Biochemist: The target is a lipocalin-like domain-containing protein from Gemmatimonadota.

Target sequence: MNVHRVASHAAAWCGVVALVGCAKADNKADSAAAVSAASTPATTTTAAATMPAPIALADVAGTWKVRAVPTSGSDTAATETTLTATSTTEGWSTKFANGLVVPQKVTVAGDSIVTESAAPYKSVRRKGVTVTTRGVYRKEGDKLVGTVTAHYTVKGPDSVVVLRSEATKQP

Starting minibinder: MAEQLDAIRENIELAAGSPYGDDFYRFVRRMLLRETRDDPEARRAARRLIREFRRLLREARAAQ

The predicted pose of the binder on its target:
Amino acid sequence: MNVHRVASHAAAWCGVVALVGCAKADNKADSAAAVSAASTPATTTTAAATMPAPIALADVAGTWKVRAVPTSGSDTAATETTLTATSTTEGWSTKFANGLVVPQKVTVAGDSIVTESAAPYKSVRRKGVTVTTRGVYRKEGDKLVGTVTAHYTVKGPDSVVVLRSEATKQP
Amino acid sequence: MAEQLDAIRENIELAAGSPYGDDFYRFVRRMLLRETRDDPEARRAARRLIREFRRLLREARAAQ
């Protein structure tokens, strides 16, 4: 009777990630817990003399014009969006040309910022298609550069698209 | 603003079912109330959308 469509799809809650680990994506997935265990790296200082400085979110806070170009596939048109960045990992969002705003989950990984769309959303680029995205950016001069991986809910080889992204801070 | 509201409206059900639906809701609510501050008709439409989003969040939570 109460057949909730895909709303109870709760894939995020289900921890379906465990099933992905079951897919045996290499021994890297095996080390996912080890990455978490590295949360106490404060004791390992001997090799850090040559490491790049961690990215400081205070240096990236602001509004950025992002231009992303697919690296493969038949559609190579650029997508332009506005990224709102803050000095913390909260409050980040991407605004699309049609006005849709999608919050981003942000984490810092060394000299890089990892962004993930907080929810699946209807693609602006591919009408009617649901997408999630994950981006990895580093600072190069006054720009942020990196890649975005878009996961479209479609079948076939075009379900995953990698885009090269460049962000320029707006005044 | 009507285009932006339509784009958001098309996405609130997907957002409400996600692990960050509350964050999505708070962000959209704050943004829409700010952007419609000086336009009563737009603000009324925005508040209607915000209420619907909140309802969908409650429904998604109850289904868990």

Structural biologist: Every structure and binding outcome here is computed, not measured.

Biochemist: The first trial puts glutamine in place of binder Leu14, which contacts target Pro120, Tyr121 and Lys122, and leucine in place of Tyr20, which hydrogen-bonds to target Lys105. Tell me whether this affects binding.

Structural biologist: It seems to: predicted binding weakens sharply, with no reliable pose. Losing either nonpolar packing or the hydrogen bond could be responsible.

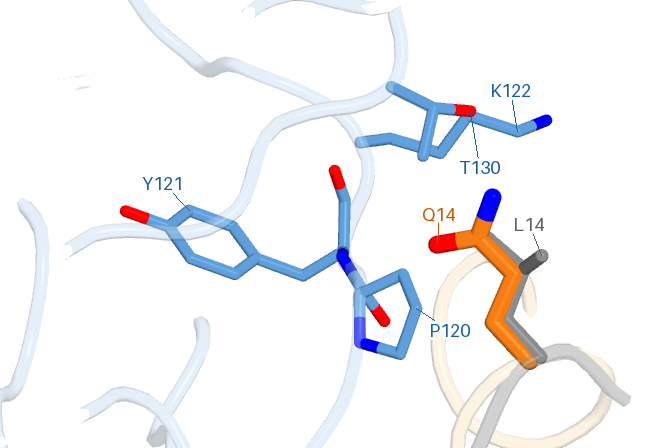
Glutamine in place of Leu14, overlaid on the earlier pose near target Pro120 and Tyr121, with the old side chain gray, the new orange and target residues blue. Dashes in these pictures mark polar contacts in a single prediction; the description keeps to bonds found in a majority of the models.

Biochemist: Binder Gln4, in the first helix, hydrogen-bonds to target Gly99's backbone. Does the aspartate variant lose affinity?

Structural biologist: Yes, much predicted affinity is lost, and placement becomes uncertain. Aspartate is shorter and probably cannot reproduce that bond.

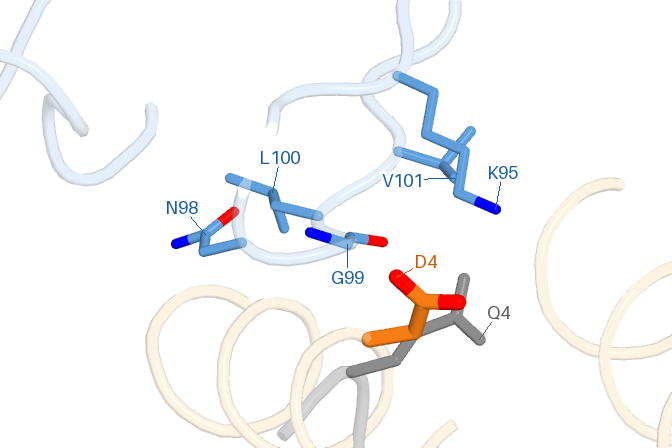
Aspartate in place of Gln4, overlaid on the earlier pose near target Gly99.

Biochemist: Binder Arg30, in the second helix, makes no steady target contact. Does aspartate there give better affinity?

Structural biologist: Yes, better predicted affinity, so this becomes the template. Binder Leu14 gains target Thr130 and binder Phe27 gains target Gly91, but Asp30 makes no lasting contact, leaving the cause unclear.

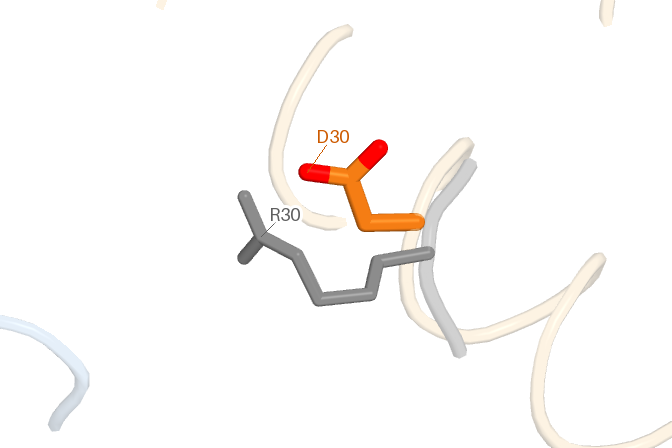
Aspartate in place of Arg30, with no target residue close enough to draw.

Biochemist: Binder Ile8 grazes target Leu100. Will tyrosine there let the binder engage more strongly?

Structural biologist: No, less strongly in the prediction. Tyrosine packs against target Leu100 and Val101 and hydrogen-bonds to Val101's backbone, but binder Phe27 loses target Gly91. The larger ring may shift the binder.

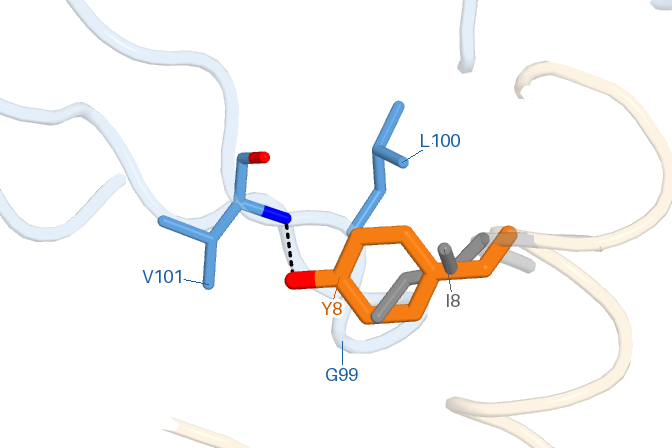
Tyrosine in place of Ile8, beside target Leu100 and Val101.

Biochemist: Is binding diminished with methionine in place of binder Gln4, the partner of target Gly99?

Structural biologist: Yes, greatly diminished in the model, with no dependable pose. Methionine has the length but, like aspartate, lacks the amide, which suggests that hydrogen bond matters.

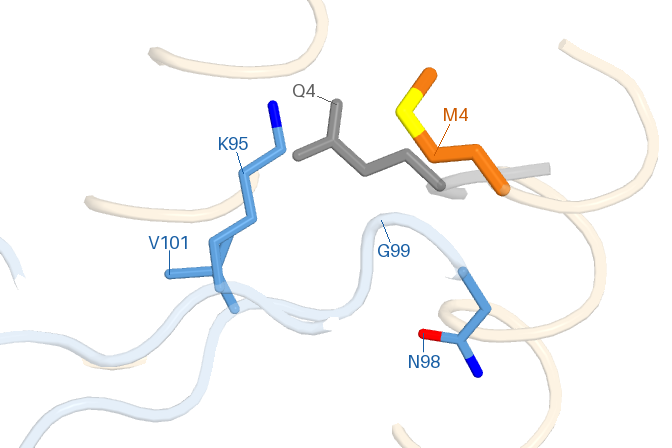
Methionine in place of Gln4, near target Gly99.

Biochemist: Tell me whether binding changes with tyrosine in place of binder Ile8, by target Leu100, plus glutamate in place of Asp23, which has no steady target partner.

Structural biologist: It seems to: computed binding weakens greatly. Tyrosine hydrogen-bonds to the backbone of target Gly99 and Val101, while glutamate finds no partner. These contacts don't explain so large a drop.

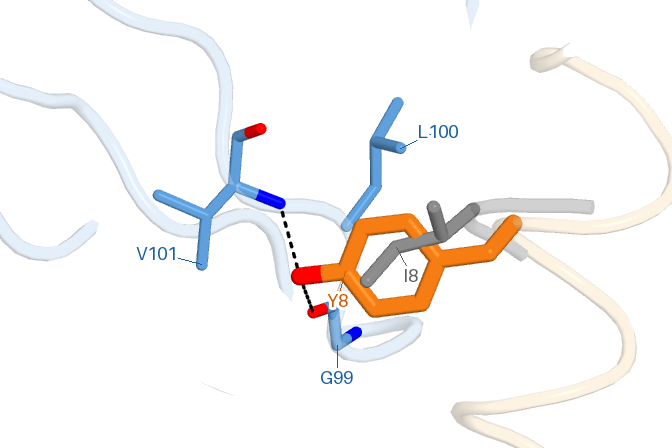
Tyrosine in place of Ile8, beside target Gly99, Leu100 and Val101.

Biochemist: Take serine in place of binder Gln4, at target Gly99, and leucine in place of Ala7, against target Asn98 and Leu100. Does this variant lose affinity?

Structural biologist: Yes, predicted affinity plunges, and no convincing pose emerges. Serine may fall short of the target backbone, or leucine may crowd it.

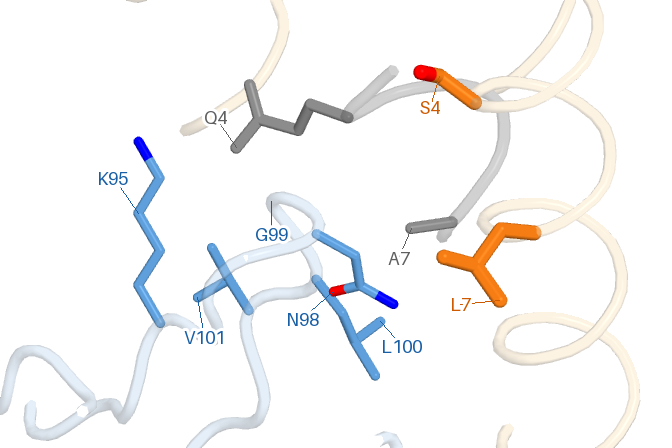
Serine in place of Gln4 and leucine in place of Ala7, overlaid on the earlier pose near target Asn98, Gly99 and Leu100.

Biochemist: Neither binder Val28 nor Asp30 steadily touches the target. Do isoleucine at 28 and a return to arginine at 30 give better affinity than the template has?

Structural biologist: Yes, better modelled affinity, and both carry forward. Isoleucine just reaches target Val101, while arginine stays unengaged. Only Ile28 now differs from the start, so its extra nonpolar reach probably helps.

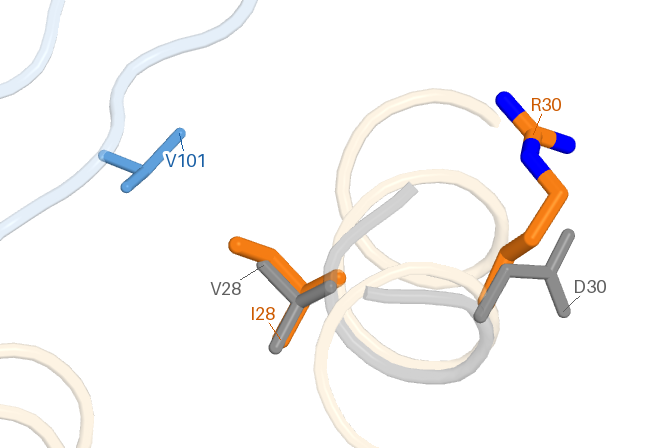
Isoleucine in place of Val28 and arginine in place of Asp30, with target Val101.

Biochemist: Binder Leu14 meets target Pro120, Tyr121 and Thr130, and binder Tyr20 meets target Lys105 and Ala118. Will phenylalanine at 14 and leucine at 20 engage the target more strongly?

Structural biologist: No, far less strongly by prediction, and the pose is unresolved. Both variants with Leu20 fare badly, casting suspicion on it, but neither isolates it.

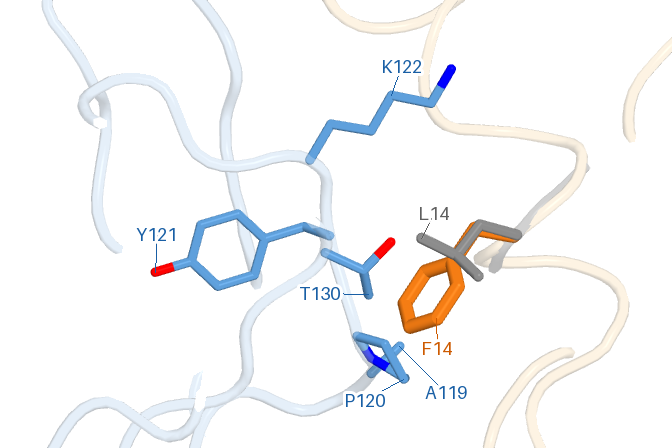
Phenylalanine in place of Leu14, overlaid on the earlier pose near target Pro120 and Tyr121.

Biochemist: Ser18, in the binder's loop, brushes target Ala119 and Pro120. Is binding diminished with tyrosine there?

Structural biologist: Yes, predicted binding is severely diminished, without a settled pose. There may be too little room for a ring.

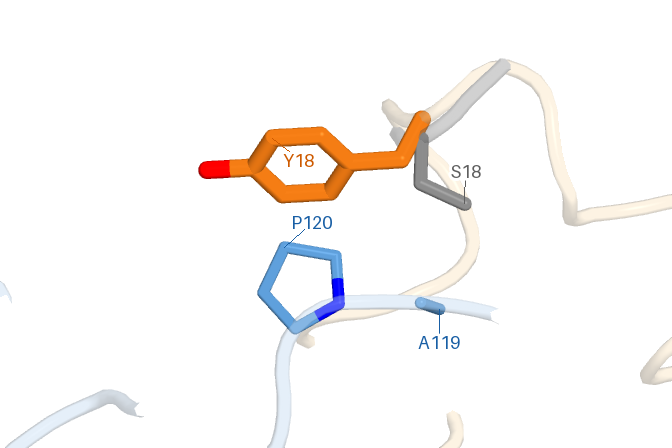
Tyrosine in place of Ser18, overlaid on the earlier pose near target Ala119 and Pro120.

Biochemist: Binder Glu3 skims target Ala97 and Asn98, while binder Asn11 contacts target Leu100 and Tyr121 and hydrogen-bonds to Lys122's backbone. Tell me whether alanine at 3 with glutamate at 11 affects binding.

Structural biologist: It seems to: modelled binding weakens drastically, leaving no trustworthy pose. I suspect the loss of asparagine's hydrogen bond, though both replacements could contribute.

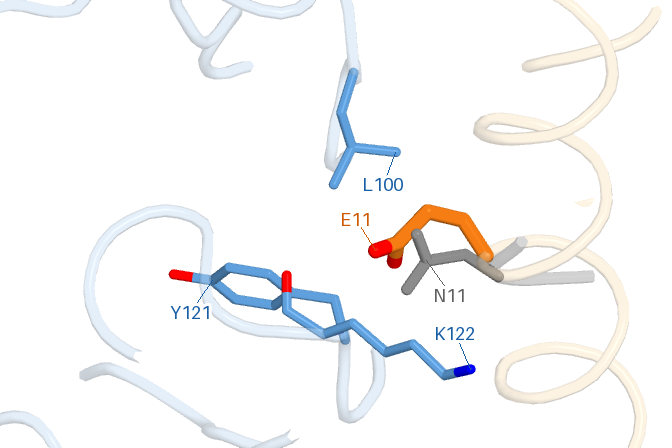
Glutamate in place of Asn11, overlaid on the earlier pose near target Leu100, Tyr121 and Lys122.

Biochemist: Consider serine in place of binder Ala7, beside target Asn98 and Leu100, and threonine in place of Phe27, which covers target Gly91, Ser93 and Pro103. Is affinity lost?

Structural biologist: Yes, a great deal in the prediction, and docking is uncertain. Threonine probably covers less surface, and serine adds polarity beside a leucine.

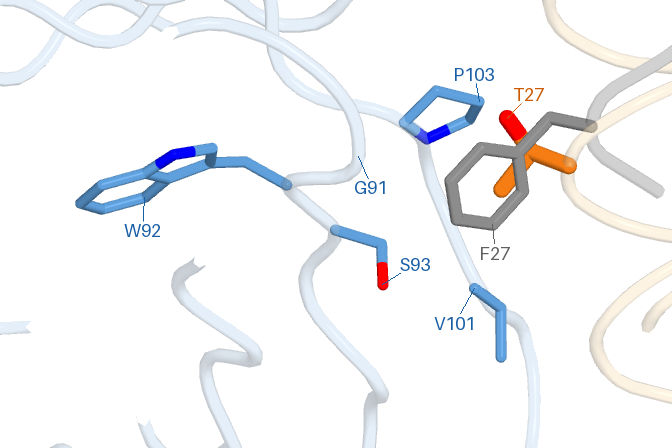
Threonine in place of Phe27, near target Gly91, Ser93 and Pro103.

Biochemist: Does phenylalanine in place of binder Ser18, by target Ala119, with glutamine in place of Phe27, on target Pro103, give better affinity?

Structural biologist: No, much poorer computed affinity, with no clear pose. Loop crowding or lost aromatic packing could each explain it.

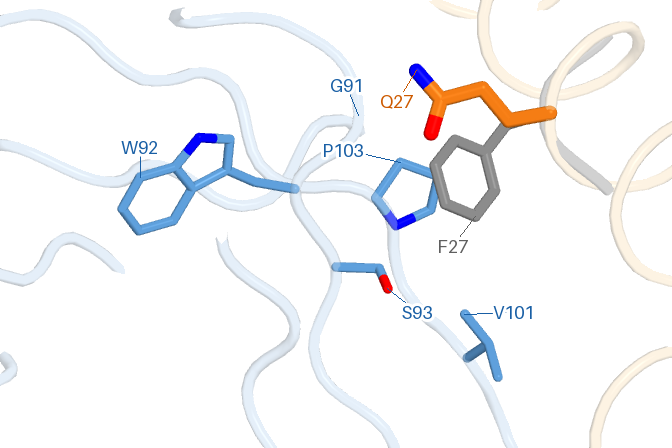
Glutamine in place of Phe27, overlaid on the earlier pose near target Gly91, Ser93 and Pro103.

Biochemist: Will aspartate in place of binder Ala7, against target Asn98 and Leu100, make the binder engage more strongly?

Structural biologist: No, far less strongly, the model suggests, and it finds no firm placement. This spot probably tolerates neither extra bulk nor polarity.

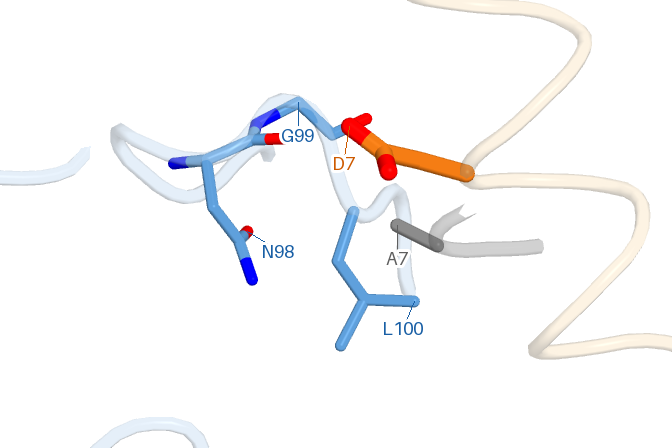
Aspartate in place of Ala7, near target Asn98 and Leu100.

Biochemist: Is binding diminished with glutamate in place of binder Ser18, near target Pro120, and methionine in place of Phe27, over target Gly91, Ser93 and Pro103?

Structural biologist: Yes, markedly diminished in the prediction, with no credible pose. Glutamate enlarges the loop residue and methionine lacks a flat ring; either might be the cause.

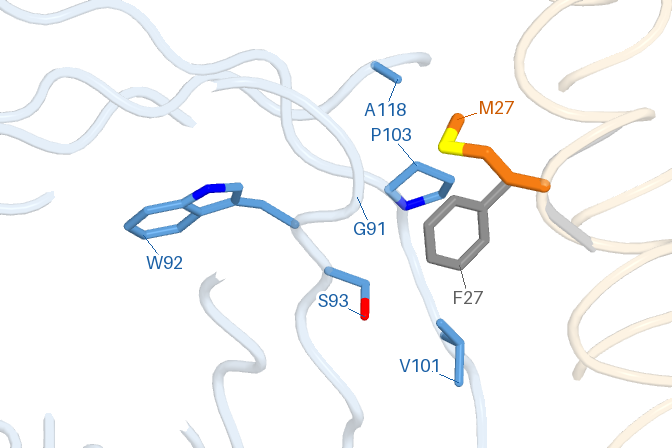
Methionine in place of Phe27, overlaid on the earlier pose near target Gly91, Ser93 and Pro103.

Biochemist: Binder Asp23 has no steady target contact, and binder Phe24 rests on target Val102, Pro103 and Ala119. Tell me whether glutamate at 23 with tyrosine at 24 affects binding.

Structural biologist: It seems to: predicted binding improves greatly, and both are kept. Glutamate forms a salt bridge with target Lys105, tyrosine lies against target Pro103, Ala118 and Ala119, and binder Ile28 settles onto target Val101. Glutamate made no such bridge alongside Tyr8, so the pair may cooperate; neither earns the credit alone.

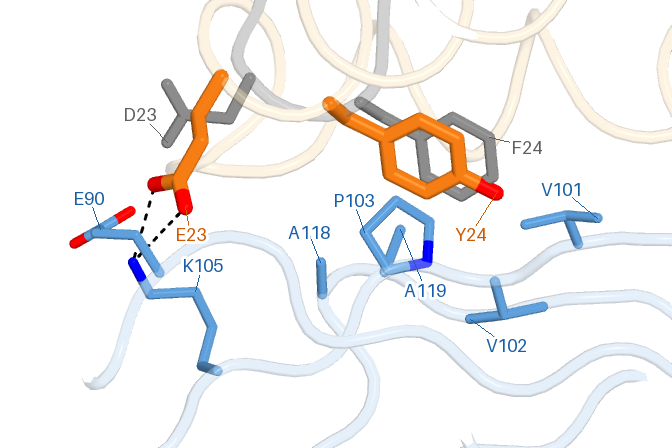
Tyrosine in place of Phe24 and glutamate in place of Asp23, near target Pro103, Lys105, Ala118 and Ala119.

Biochemist: Which design is best overall?

Structural biologist: That one, with Glu23, Tyr24 and Ile28. Its interface is confidently modelled, and its predicted binding far exceeds the starting design's.

Final sequence: MAEQLDAIRENIELAAGSPYGDEYYRFIRRMLLRETRDDPEARRAARRLIREFRRLLREARAAQ

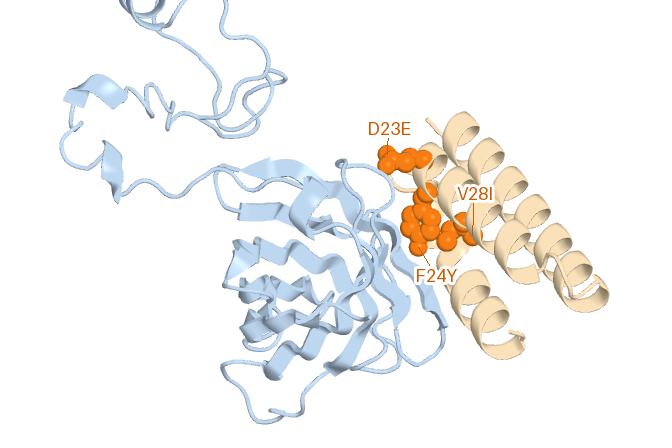
The final complex, with the target pale blue, the binder pale orange and side chains that differ from the start as orange spheres.

Biochemist: What does this target want from a binder?

Structural biologist: On the binder's first helix, the predictions favor amides at 4 and 11, hydrogen-bonding to the backbone of target Gly99 and Lys122, a small alanine at 7 against target Leu100, and leucine at 14 on target Pro120 and Tyr121. In the loop, they favor serine at 18 and tyrosine at 20, near target Ala118.

On the second helix, they favor glutamate at 23 for target Lys105, aromatic rings at 24 and 27 around target Pro103, and nonpolar Ile28 and Met31 on target Val101. Positions 11, 14, 20, 23, 24 and 27 change only in pairs, and 31 never changes, so those preferences are less certain.

The predictions argue against removing the amide at 4, putting charge at 7, or adding a bulky ring at 8 or 18, even when, as at 8, it brings new hydrogen bonds.